Biochemist: A phenylalanine on a target helix sits amid the loops of our nanobody. The target is dual specificity protein phosphatase 23-like isoform X2, from Pectinidae: MSSPSLLLFVCLFSTTVGDALKSKMPKNFSWVVDSQVCAMGFPGSPENMLYLLENNVRYLVSLTAERQPSVSDFPEITVLPITVLDFTPPTLEQIDQCLDIIDKALQEGKAAGLHCAHGKGRTGTVLACYFIREFCMEPQRALDQIRMYRPGSVETKEQEEVIFEYANYVKEKHKQDCENK

The starting nanobody, numbered sequentially, is: QVQLQESGGGTVQPGGSLKLSCSAAPEITKRVLFMGWFRQAPGQEREFVAGIELLFGGPYYADSVKGRFTISRDNAMNAVYLQMNSVKAEDTAVYYCAAARRVRGFGSPENVNYWGQGTQVTVSS

Predicted starting complex, target first:
Amino acid sequence: MSSPSLLLFVCLFSTTVGDALKSKMPKNFSWVVDSQVCAMGFPGSPENMLYLLENNVRYLVSLTAERQPSVSDFPEITVLPITVLDFTPPTLEQIDQCLDIIDKALQEGKAAGLHCAHGKGRTGTVLACYFIREFCMEPQRALDQIRMYRPGSVETKEQEEVIFEYANYVKEKHKQDCENK
Amino acid sequence: QVQLQESGGGTVQPGGSLKLSCSAAPEITKRVLFMGWFRQAPGQEREFVAGIELLFGGPYYADSVKGRFTISRDNAMNAVYLQMNSVKAEDTAVYYCAAARRVRGFGSPENVNYWGQGTQVTVSS
């Protein structure tokens, strides 16, 4: 439940600028890291964008190759396209780009969101890799964890395979980050 | 306006034990993924001692303290504890509670977003 003062502030703002706009949670929305990193299906409406803004989601990684969300009325939200064909894995470079955006949001004290069409396959793949890179998690555990948090995550064998490939890649690239564990 | 508050410092004999505590303001725990301890001896840079990532609870230790120090947390109290056992003269330092928005890079002071005021630990006979 969002705080009452945040909700009241948004309602007053909407009344001040014209017709009341009511926020609406995007389909399949959830926090993967509370108040910091969220995932969702395609956020196709202004009500969805208002919900993201109310929750301090100021960076949105858009993984859909097939369409992009419109944020013209919400300049406070930066949408960053890293397009991946549906049912295919992102490349290791695309995963790094997604995680760099999460890093940037969190360093600024803001939340980051990721979406694809349904918030499951492409989104789940990237977030499993986030668990590996950020929390030094073994790849099978990261896969299990994202599926626990978000049922149906990581939809194809190729998406699973890239998670294991990413673990090896990050082990070589970021060896020092996890050596104290 | 205290964001991180340390307690438990003091004088301890070599081989003895001491427990440090750090409490965090609620607004800090909503914005950080890592809490832990650094220390600074006179004339040296702050160095990482131990910490815990806040989502999955994975502890991290500097090699110099592994097996002697234990990091733990109390989610209800927004607190992190450092149990220091088998202390050595080399452990004498000011101990700083630290919190970071990211787990990655936690061993470097420049990646810490919030610091406590520090508490002195002195190991002497």
């Amino acid at each position: 439940m969002s705080s009452p003062s945040l909700l009241l502030f948004v309602c007053l703002f909407s009344t001040t600028v014209g017709d009341a706009l009511k926020s609406k949670m995007p389909k399949n929305f959830s926090w993967v890291v509370d108040s910091q990193v969220c995932a969702m299906g395609f956020p196709g409406s202004p009500e969805n964008m208002l919900y993201l803004l109310e929750n301090n989601v100021r960076y949105l990684v858009s993984l859909t190759a097939e369409r992009q969300p419109s944020v013209s009325d919400f300049p406070e939200i930066t949408v960053l396209p890293i397009t991946v064909l549906d049912f295919t894995p992102p490349t290791l470079e695309q995963i790094d780009q997604c995680l760099d955006i999460i890093d940037k949001a969190l360093q600024e004290g803001k939340a980051a969101g990721l979406h694809c069409a349904h918030g499951k396959g492409r989104t789940g793949t990237v977030l499993a890799c986030y668990f590996i890179r950020e929390f030094c998690m073994e790849p099978q555990r990261a896969l299990d964890q994202i599926r626990m948090y978000r049922p149906g995550s990581v939809e194809t064998k190729e998406q699973e395979e890239v998670i294991f490939e990413y673990a090896n890649y990050v082990k070589e690239k970021h060896k020092q980050d996890c050596e104290n564990k | 306006q205290v964001q991180l508050q340390e307690s438990g410092g003091g004088t301890v004999q070599p081989g003895g034990s001491l427990k440090l505590s750090c409490s965090a303001a609620p607004e800090i725990t909503k914005r950080v993924l890592f809490m832990g301890w650094f220390r600074q001896a006179p004339g040296q840079e702050r160095e990482f001692v131990a910490g815990i990532e806040l989502l999955f609870g994975g502890p991290y230790y500097a090699d110099s303290v592994k097996g002697r120090f234990t990091i733990s947390r109390d989610n209800a109290m927004n607190a992190v504890y450092l149990q220091m056992n088998s202390v050595k003269a080399e452990d004498t330092a000011v101990y700083y509670c630290a919190a970071a928005r990211r787990v990655r890079g936690f061993g470097s002071p420049e990646n810490v977003n919030y610091w406590g005021q520090g508490t002195q630990v002195t190991v002497s006979s």

Structural biologist: That is target F135. All structures and outcomes here are computed, with no experiment to confirm them.

Biochemist: How does the binder's V32G/F56N look for binding?

Structural biologist: Very poor; predicted binding deteriorates sharply. In CDR1, V32 only grazes target Q36, but in CDR2, F56 nestles among target F131, F135, M137 and Q145. Losing that ring plausibly hurts, though the variant cannot be placed reliably.

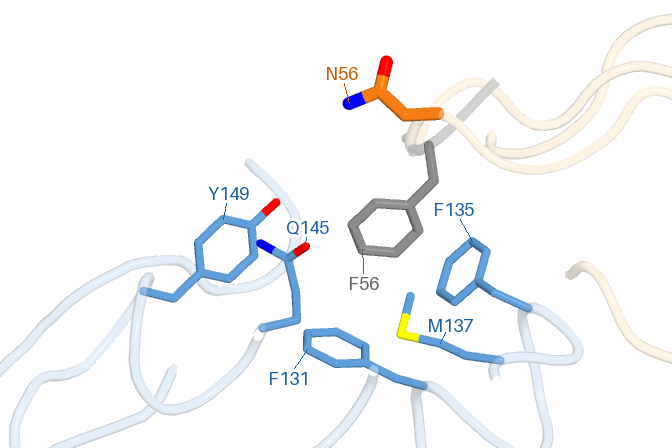
F56N on the earlier pose near target F131, F135 and M137, with the old side chain gray, the new orange and target residues blue. These views use one predicted model apiece and draw its polar contacts as dashes; the text follows the consensus of the predictions, so the two can differ.

Biochemist: Does G58T/F106Y still hold onto the target as well as before?

Structural biologist: Yes, and it is predicted to do better. In CDR3, Y106 meets target C178, where F106 met N180. In CDR2, T58 brushes target R141, and F56 gains target Y149. Neither replacement can be credited alone; both enter the current lead.

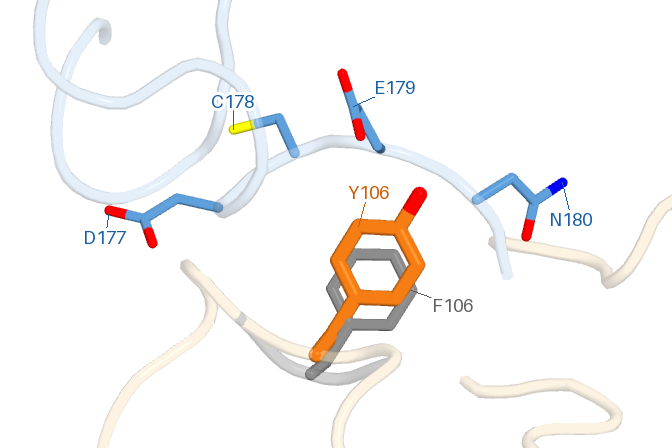
F106Y beside target C178 and N180, with the old binder laid onto the new pose.

Biochemist: Is L55Q predicted to be the better binder?

Structural biologist: Yes, predicted better, and it stays. Like leucine, this CDR2 glutamine rests against target V33 and F135, but it adds hydrogen bonds to target Y149 and the backbone of target V32 and D34. Its amide apparently satisfies polar groups that leucine cannot.

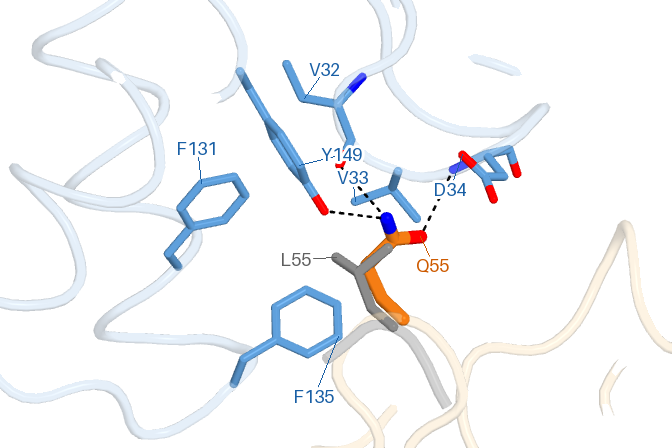
L55Q among target V32, V33, D34, F135 and Y149.

Biochemist: What about F56W/Y60N/R104N?

Structural biologist: Predicted binding weakens. W56 keeps the ring's neighbours and adds hydrogen bonds to target Q145 and Y149, while position 60 in CDR2 loses only faint contacts. In CDR3, N104 gives up arginine's salt bridge to target D177 and its contact with H174, which may outweigh any gain.

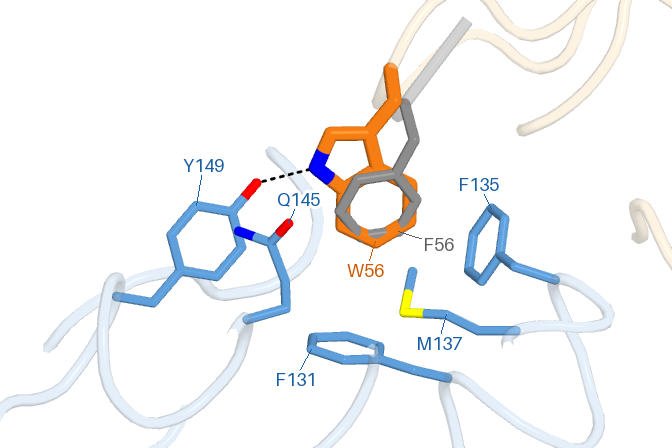
F56W near target F135, Q145 and Y149.

Biochemist: Does K30R/F56N hold on as well as the current lead?

Structural biologist: No, far less well in the prediction. In CDR1, R30 keeps the backbone hydrogen bond to target Q36 and adds contact with S35. N56 bonds to target Y149 but abandons the hydrophobic patch. F56N has now accompanied a steep fall twice, making it the likelier cause.

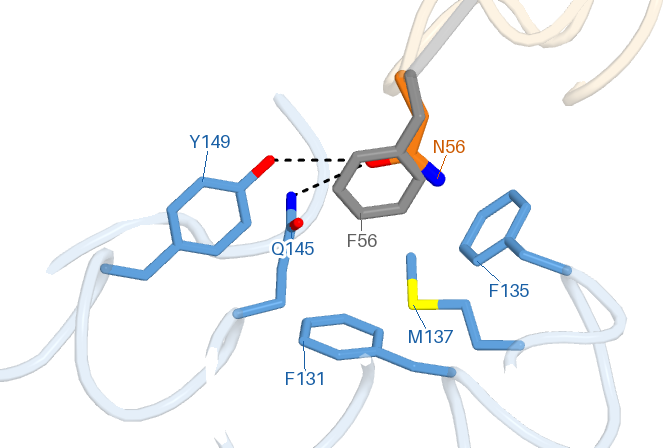
F56N beside target F131, F135, M137 and Y149.

Biochemist: Is Y60E/R102S/R104E predicted to bind better?

Structural biologist: No, much worse, with no trustworthy placement. In the current lead, CDR3's R102 pairs with target D103 and E134, and R104 with D177. Removing both positive charges and adding glutamates probably clashes with this acidic surface.

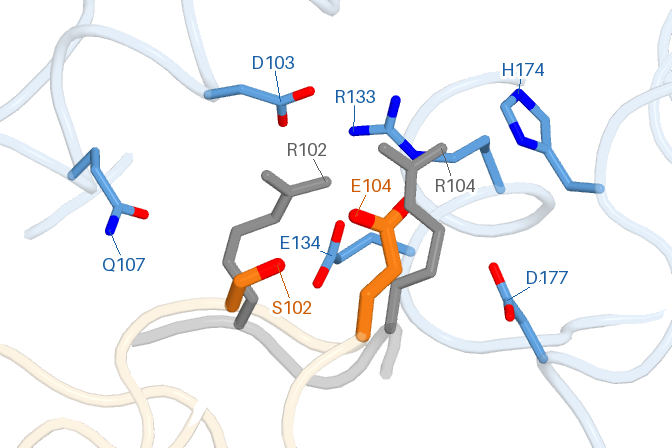
R102S and R104E on the earlier pose, near target D103, E134 and D177.

Biochemist: How does Q55R/V103L look?

Structural biologist: Predicted binding drops steeply. R55 still touches target V33 and F135 but loses glutamine's hydrogen bonds. In CDR3, L103 keeps the backbone bond to target E134 yet loses valine's contact with F135. Either loss could matter.

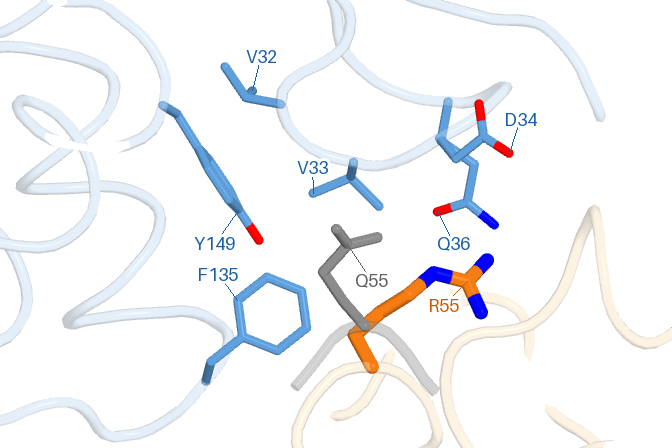
Q55R near target V32, D34, F135 and Y149.

Biochemist: Does L33D/V103Q/Y106G keep its hold?

Structural biologist: No, the modelled hold is far weaker, and the pose shifts. In CDR1, L33 lies against target Q36, E134 and F135, whereas D33 only hydrogen-bonds to Q36. Q103 and G106 find no lasting partner. Polar replacements probably cover F135 poorly.

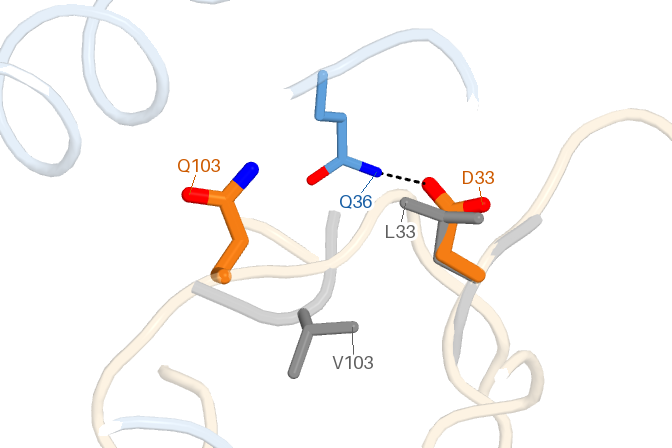
L33D and V103Q with target Q36, the old binder laid onto the new pose.

Biochemist: Is L33V/R104K expected to be better?

Structural biologist: No, predicted worse. The shorter V33 on the binder no longer reaches target E134 or F135. K104 keeps the salt bridge to target D177 but loses arginine's close fit against R133 and H174, so charge alone may not suffice.

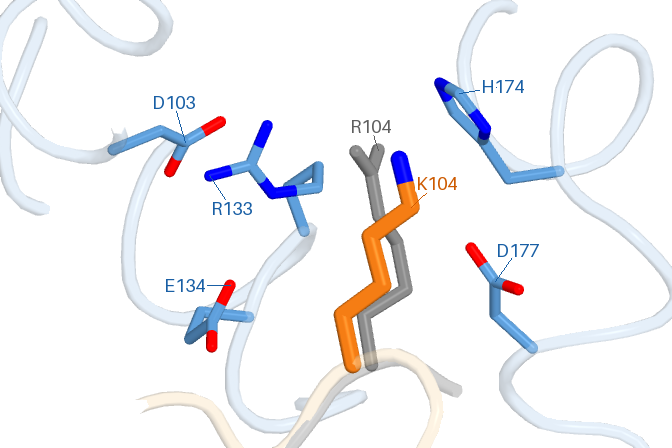
R104K near target R133, E134, H174 and D177.

Biochemist: How does Y60L/Y106D look for binding?

Structural biologist: Poor; predicted binding declines. Y60 only skims target F135 and C136, and L60 makes no stable contact. D106, like the tyrosine, grazes target D177. Such faint contacts explain little, though aspartate may be repelled there.

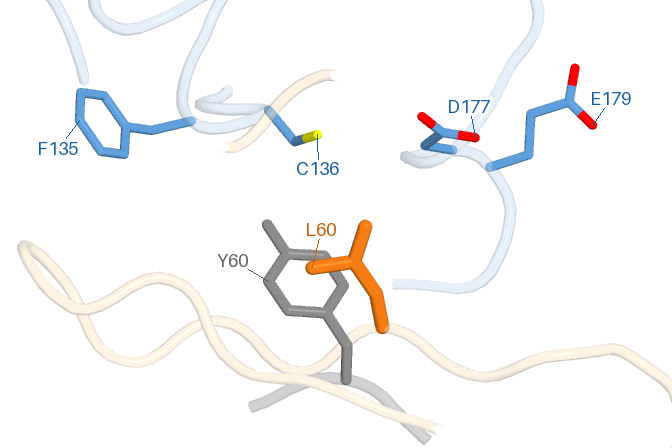
Y60L with target F135 and C136.

Biochemist: Does L33G/R102Q hold on as well?

Structural biologist: Yes, even better by prediction, and it becomes the current lead. G33 gives up leucine's packing. Q102 trades salt bridges for hydrogen bonds to target D103 and Q107, and lies against L106 and E134. A neutral amide may suit a spot so near the target's positive R133, but this round cannot separate the replacements.

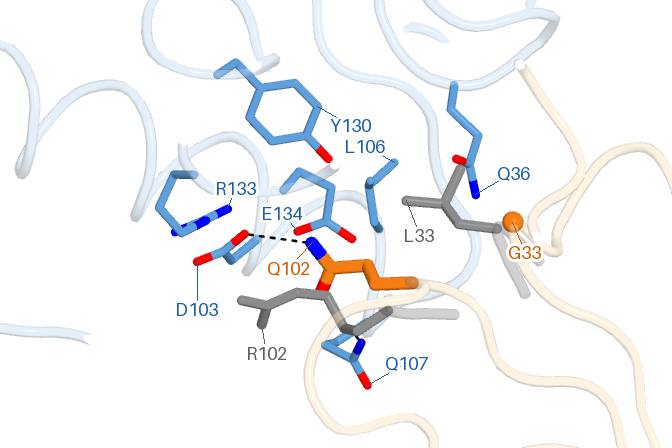
R102Q and L33G near target Q36, D103, L106, Q107 and E134.

Biochemist: Is G33S/R101Q/V103T predicted to be the better binder?

Structural biologist: No, far worse. S33 makes only light contact. In CDR3, R101 lies along target L106, Q107 and G109 and bonds to the Q107 backbone; Q101 hardly engages them. T103 still meets target F135 but fits less closely against E134. The lost arginine contacts are a plausible cause.

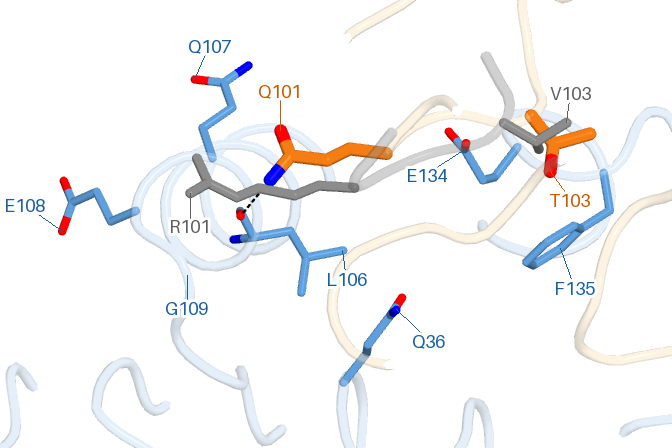
R101Q and V103T near target L106, Q107, E134 and F135.

Biochemist: How does V32S/V103Y look?

Structural biologist: Very poor for predicted binding. S32 grazes target Q36 as valine does, and Y103 retains valine's contacts with target E134 and F135. Binder R101 loses target L106, but the contacts don't really explain so large a drop.

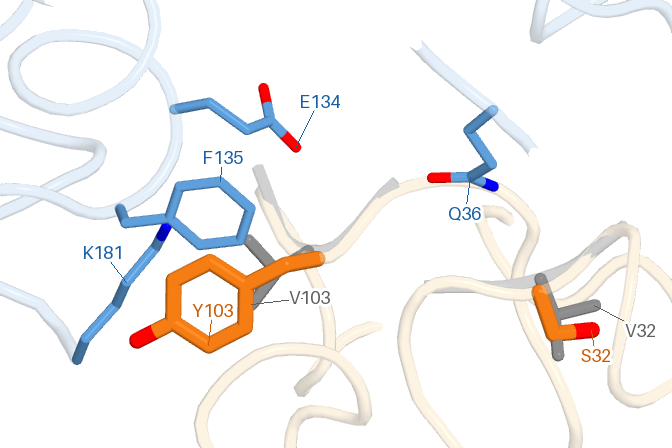
V103Y and V32S near target Q36, E134 and F135.

Biochemist: Does G33L/T58G/G107Y still hold on as well?

Structural biologist: Yes, and better, the prediction says, so all are kept. The restored L33 now rests against target L106 and E134, while G58 sheds only a faint contact. In CDR3, where glycine had no steady partner, Y107 lies against target Q176 and D177 and hydrogen-bonds to D177. Added contact at 33 and 107 may both help.

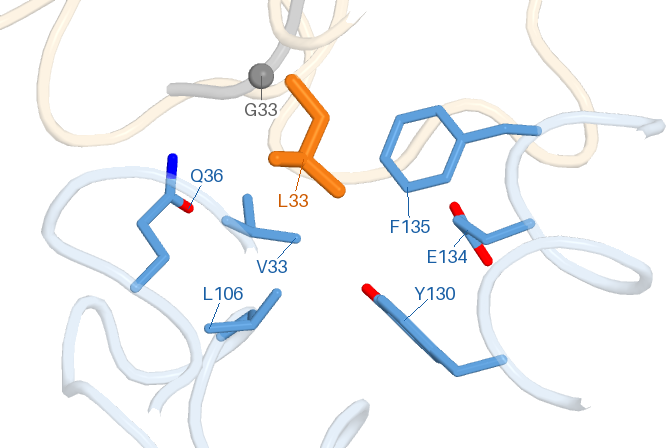
G33L near target L106 and E134.

Biochemist: Is L33F/N113Q predicted to bind better?

Structural biologist: No, much worse. In CDR3, position 113 loses a slight touch with target Q107. F33 reaches more of the target, adding V33, Q36 and F135, but binder V32 loses its hydrogen bond to target Q36, and Q55 its bond to target D34. The bulky ring may displace its neighbours.

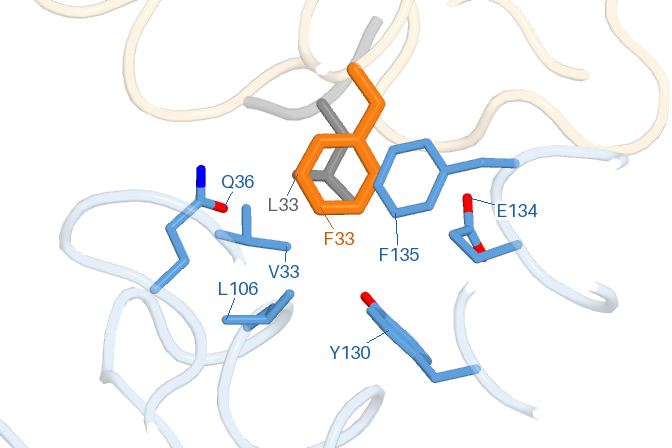
L33F among target V33, Q36, L106, E134 and F135.

Biochemist: Which design comes out best overall?

Structural biologist: The lead from round fourteen, which differs from the start by L55Q/R102Q/F106Y/G107Y. Its interface is confidently modelled and its predicted binding is far better: QVQLQESGGGTVQPGGSLKLSCSAAPEITKRVLFMGWFRQAPGQEREFVAGIELQFGGPYYADSVKGRFTISRDNAMNAVYLQMNSVKAEDTAVYYCAAARQVRGYYSPENVNYWGQGTQVTVSS

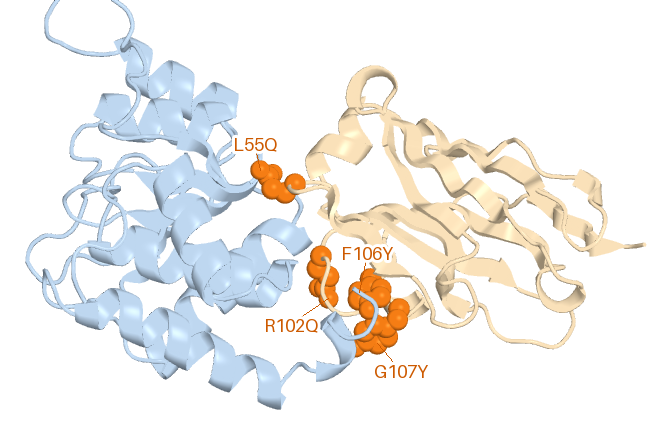
The final complex, with the target pale blue, the binder pale orange and side chains that differ from the start as orange spheres.

Biochemist: So what does this target want from a binder?

Structural biologist: The predictions favor hydrophobic cover around target F135, from an aromatic ring at binder position 56 and a compact valine at 103. At 55 they favor glutamine, which adds hydrogen bonds at the patch's edge and is the only gain traced to a single replacement.

Along CDR3, they favor arginine at 101 against target Q107, a neutral amide at 102, arginine at 104 among the target's acidic D103, E134 and D177, and tyrosines at 106 and 107 near target Q176 to N180. Position 33 works as leucine, or as glycine alongside Q102.

The things to avoid, though all are inferred from combined replacements, are asparagine at 56, acids at 33, 104 or 106, bulky rings at 33 or 103, and giving up the arginine at 101 or 104.